Researcher: How does an antibody grip a mostly helical surface where leucines, alanines and a methionine lie among polar and charged residues? That is the problem at this site on a DUF3572 domain-containing protein from Alphaproteobacteria.

The target sequence is: MREQGRARDNGPCMVRPDPAPDPETLALMALAYIAGDSDLLERFLALSGLDLEGLKARAQDPNLLGAILDFLLAHEPDLMAFASHSQVLPESIAAARRKLPGAAIID

The starting antibody Fv is: VH: EVQLVESGGGLVKPGGSLKLSCAASGFTISKYFMSWVRQTPEKRLEWVAMILPHIDITYYPDSVKGRFTISRDNAKNTLYLQMSSLRSEDTAMYYCARLEYNLPPLYWGQGTLVTVSA VL: DIQMTQSPASQSASLGESVTITCLASQTVLTALAWYQQKPGKSPQLLIYAASKLQDGVPSRFSGSGSGTKFSFKISSLQAEDFVSYYCQQSLSPYTTFGGGTKLEIK

Modeller: It has to cover the nonpolar groups while leaving the polar ones a partner or access to water. Every structure and binding effect here is computed rather than measured. Numbering is sequential along each chain, with antibody residues marked heavy or light.

Researcher: What does F to T at heavy position 33, in CDR-H1, do?

Modeller: It ranks worse than the start. The phenylalanine rests on target A32, while threonine finds no steady contact, probably for lack of reach. Heavy L52 and P53 pick up target A32 and A35, respectively, but the start remains the working design.

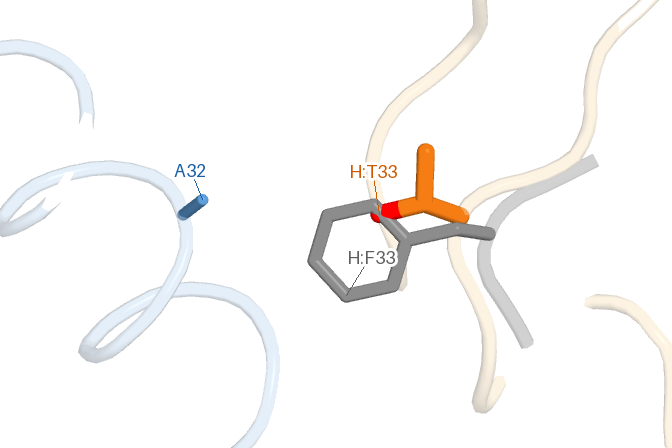
F to T at heavy position 33 beside target A32, with the old side chain gray, the new one orange and the target blue. Each close-up shows one of several predicted models, with close polar atoms joined by dashes; the text counts only contacts that most of the models share.

Researcher: And D to Q at heavy position 56, in CDR-H2?

Modeller: Predicted binding is greatly reduced, so aspartate stays. It lies against target K56, and with glutamine the antibody cannot be placed reliably. Losing a negative charge beside that lysine is a plausible cause.

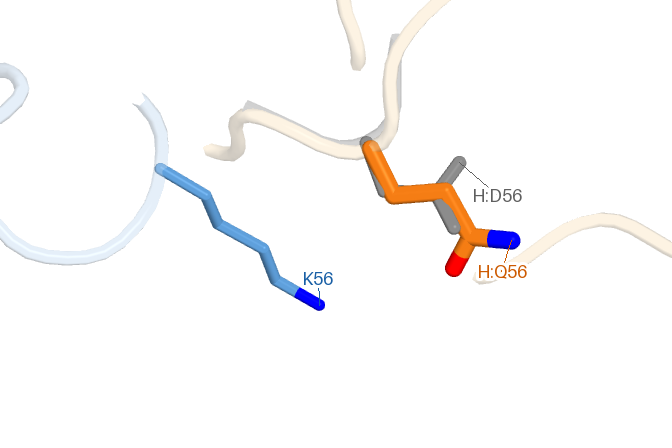
D to Q at heavy position 56, with target K56.

Researcher: Next door, what about I to V at heavy position 55?

Modeller: That ranks better and becomes the working design. Isoleucine touches target A35, L41 and L52, whereas valine keeps only L52, and heavy Y59 loses target Q60. A smaller nonpolar group may fit more easily, but the contacts alone don't explain the gain.

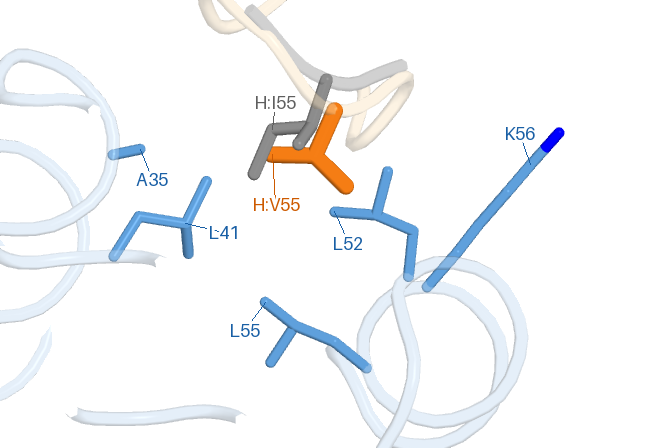
I to V at heavy position 55, with target A35, L41, L52, L55 and K56.

Researcher: How does L to G at light position 30, in CDR-L1, fare?

Modeller: The calculation strongly disfavors it, and leucine is retained. Leucine covers target P21, while glycine holds nothing steadily. Light L92 also loses target T25, though heavy L52 gains target A32. Removing the side chain probably costs packing and loosens the loop.

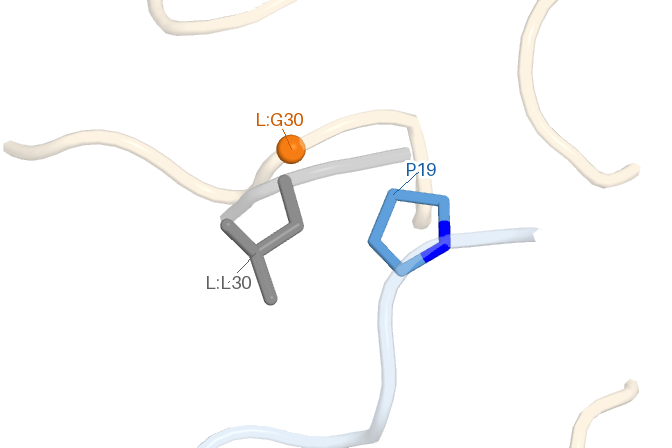
L to G at light position 30 near target P19, with the old binder laid onto the new pose.

Researcher: Suppose a round combines Y to D at heavy position 101 with L to I at light position 92.

Modeller: Predicted binding is improved, and both swaps enter the working design. In CDR-H3, tyrosine leans on target Y33 and H85, while aspartate has no steady partner. In CDR-L3, isoleucine keeps leucine's contacts with target P21, T25 and M29, and light P94 loses target A32. These changes offer no clear explanation, and neither swap can be credited alone.

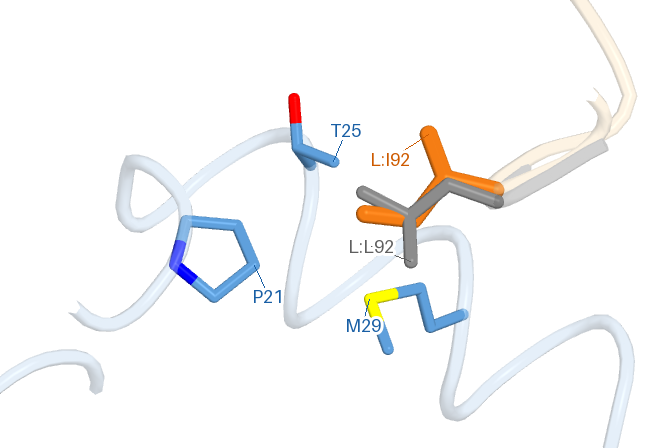
L to I at light position 92, with target P21, T25 and M29.

Researcher: What comes of T to I at light position 31?

Modeller: The modelled interaction gets weaker, so threonine stays. This CDR-L1 residue hydrogen-bonds to target Q87, whereas isoleucine merely rests against it. A hydroxyl seems the better partner for that amide.

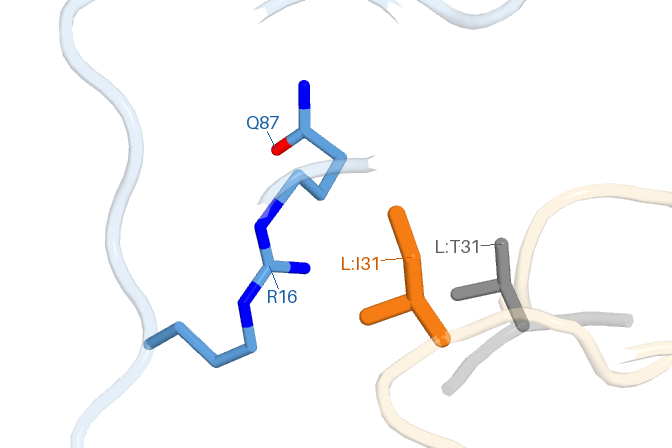
T to I at light position 31, with target R16 and Q87.

Researcher: And V to S at heavy position 55?

Modeller: It ranks far worse, and valine is kept. Valine meets target L52, but the serine variant has no dependable binding arrangement. A small polar group is presumably a poor match for leucine, so the earlier gain doesn't mean that smaller is always better.

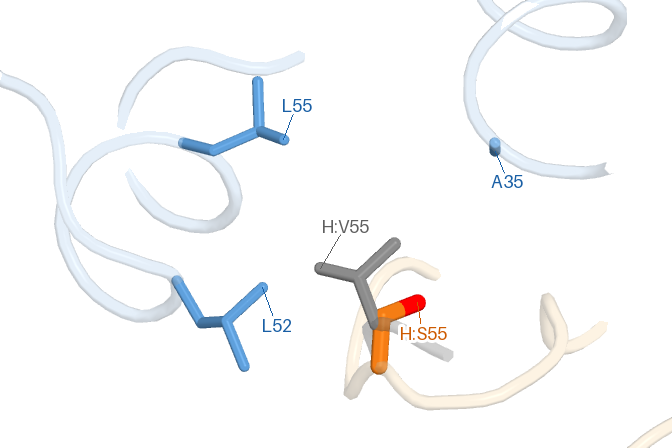
V to S at heavy position 55, laid onto the earlier design's pose beside target A35, L52 and L55.

Researcher: What about I to Q at heavy position 57, in the same loop?

Modeller: Predicted binding drops sharply, so the swap is discarded. Isoleucine nestles against target L31, L55 and A59, and with glutamine the pose is uncertain. Those nonpolar side chains offer an amide no hydrogen bonds, which likely makes it costly to bury.

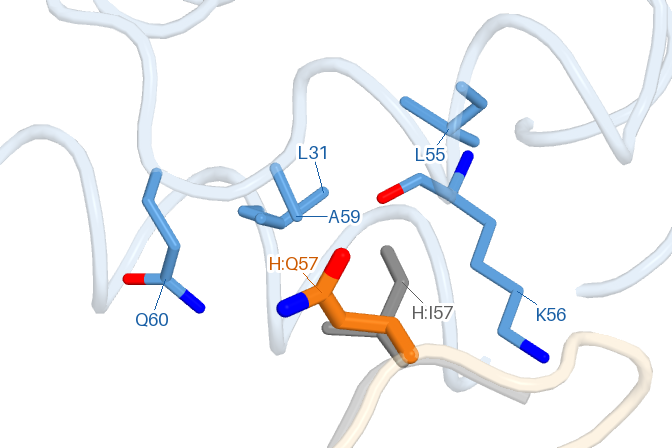
I to Q at heavy position 57, laid onto the earlier design's pose beside target L31, L55, K56, A59 and Q60.

Researcher: How does P to F at light position 94, in CDR-L3, compare?

Modeller: Predicted binding is essentially unchanged, and proline stays. Proline only grazes target L28, while phenylalanine reaches target L28, L31 and A32, and light S93 gains target L28. However, heavy H54 loses target S38 and heavy I57 loses target L31, so gains and losses may cancel.

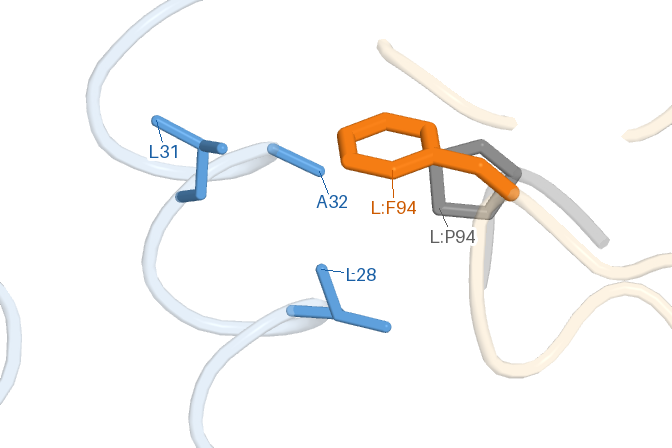
P to F at light position 94, with target L28, L31 and A32.

Researcher: What happens with I to F at heavy position 57?

Modeller: The calculation disfavors it, leaving isoleucine in place. The ring keeps target L31, L55 and A59 and adds K56 and L64. Heavy V55 also gains target L41, and light S93 gains target L28. The broader contact doesn't explain the decline, though with the glutamine result it suggests a preference for a medium-sized aliphatic group.

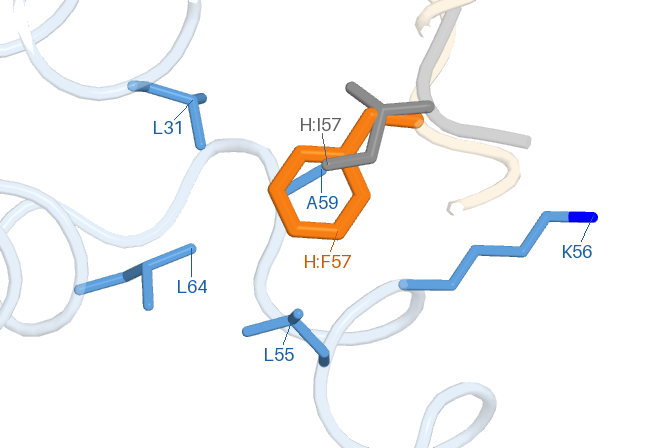
I to F at heavy position 57, with target L31, L55, K56, A59 and L64.

Researcher: Take H to I at heavy position 54 together with Y to N at light position 95.

Modeller: The modelled interaction gets much weaker, and neither is kept. In CDR-H2, histidine lies against target S38 and L41, while isoleucine meets G36. In CDR-L3, tyrosine's packing on target L28 fades to a glancing touch with asparagine. Heavy L52 loses target A35, and heavy I57 loses target L31 and A59. New hydrogen bonds, from the heavy T58 backbone to target Q60 and from light Q27 to target D22, apparently cannot compensate. Either swap, or both, could be responsible.

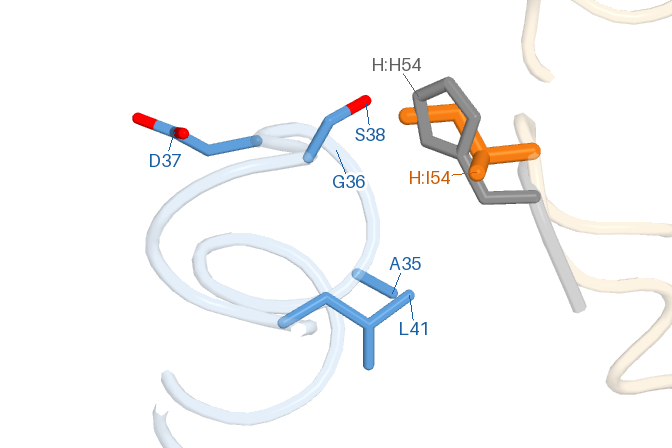
H to I at heavy position 54, with target A35, G36, D37, S38 and L41.

Researcher: And H to Y at heavy position 54 with T to L at light position 28?

Modeller: That pair ranks far worse, so the working design stands. Tyrosine contacts target A35 and G36 in place of S38 and L41. In CDR-L1, threonine touches target P21, while leucine has no lasting contact. The antibody also shifts on the target. Added bulk may be the trouble, but this round can't say at which position.

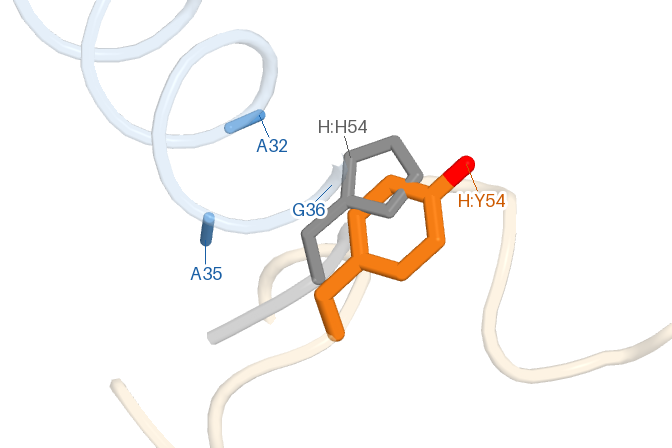
H to Y at heavy position 54 near target A32, A35 and G36, with the old binder laid onto the new pose.

Researcher: What about H to N at heavy position 54?

Modeller: The calculation favors it, and it joins the working design. Histidine's packing on target S38 and L41 gives way to a hydrogen bond from asparagine to the backbone of target A35. A compact amide seems well suited to reaching that backbone.

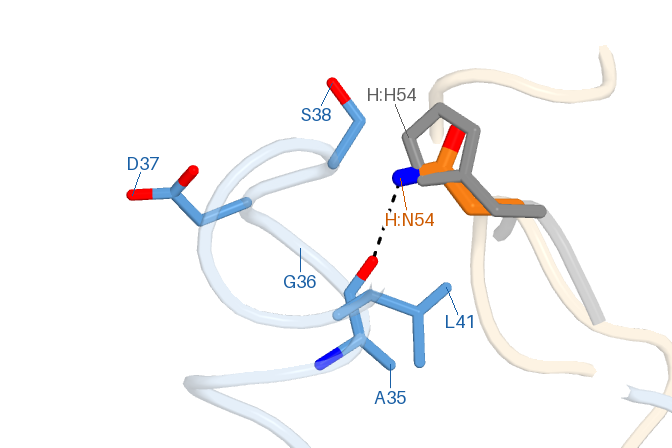
H to N at heavy position 54, with target A35, G36, D37, S38 and L41.

Researcher: In CDR-H3, how do E to I at heavy position 100 and D to Y at heavy position 101 fare together?

Modeller: Predicted binding is reduced, so both are dropped. Neither glutamate nor isoleucine at heavy 100 contacts the target steadily. Aspartate just brushes target H85, while tyrosine regains its packing on target Y33 and H85, so contacts don't account for the result. Removing negative charge might matter, which would fit the earlier round at heavy 101, but neither round isolates that effect.

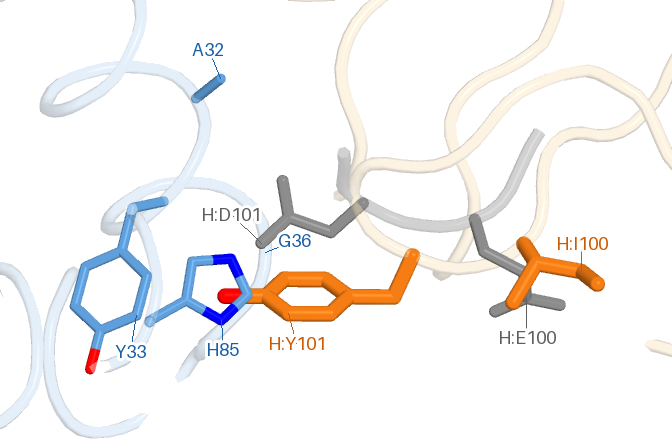
E to I at heavy position 100 and D to Y at heavy position 101, with target A32, Y33, G36 and H85.

Researcher: What does Q to N at light position 27 do?

Modeller: It ranks about the same, and glutamine stays. This CDR-L1 residue only skims target D22 and T25, and asparagine makes no steady contact, so there is probably little to lose.

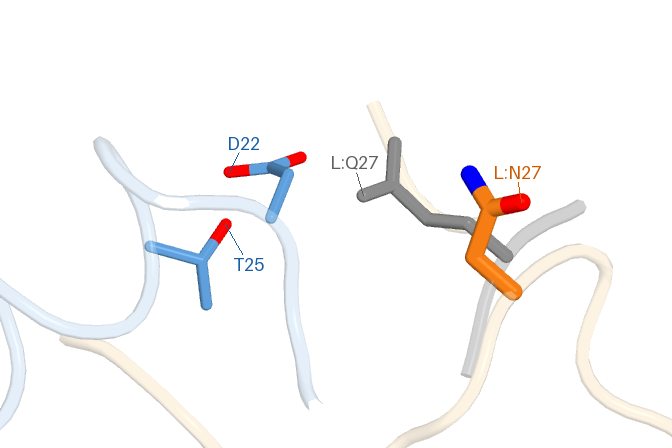
Q to N at light position 27, with target D22 and T25.

Researcher: Which design is best overall?

Modeller: The one carrying heavy N54, V55 and D101 with light I92. It ranks far better than the start, and its interface is predicted with confidence.

Its sequence is: VH: EVQLVESGGGLVKPGGSLKLSCAASGFTISKYFMSWVRQTPEKRLEWVAMILPNVDITYYPDSVKGRFTISRDNAKNTLYLQMSSLRSEDTAMYYCARLEDNLPPLYWGQGTLVTVSA VL: DIQMTQSPASQSASLGESVTITCLASQTVLTALAWYQQKPGKSPQLLIYAASKLQDGVPSRFSGSGSGTKFSFKISSLQAEDFVSYYCQQSISPYTTFGGGTKLEIK

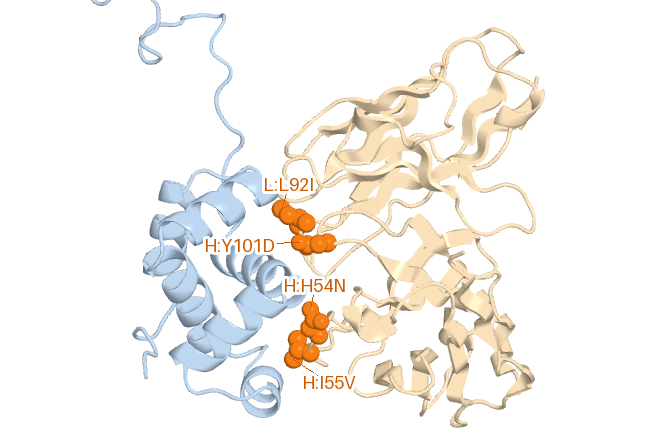
The whole final complex, with the target pale blue, the binder pale orange and side chains that differ from the start as orange spheres.

Researcher: So what does this target want from a binder?

Modeller: The predictions favor nonpolar side chains of fitting size: valine at heavy 55 against target L52, isoleucine at heavy 57 against target L31, L55 and A59, phenylalanine at heavy 33 on target A32, and leucine at light 30 on target P21. Light I92 covers target P21, T25 and M29, and heavy Y59 and light Y95 meet target L28 and Q60, though no round isolates their contributions.

Around that packing, they favor matched polar groups: a small amide at heavy 54 for the backbone of target A35, an acid at heavy 56 beside target K56, and a hydroxyl at light 31 for target Q87. Light framework residues S67 and G68 also hydrogen-bond to target D18 in the final model, but are untested.

The predictions argue against polar replacements at heavy 55 or 57, a bulky ring at heavy 57, trimming heavy 33 or light 30, and giving up the acid at heavy 56 or the hydroxyl at light 31. Extra contact alone is a poor guide to predicted binding here, where shape and polarity appear to matter more.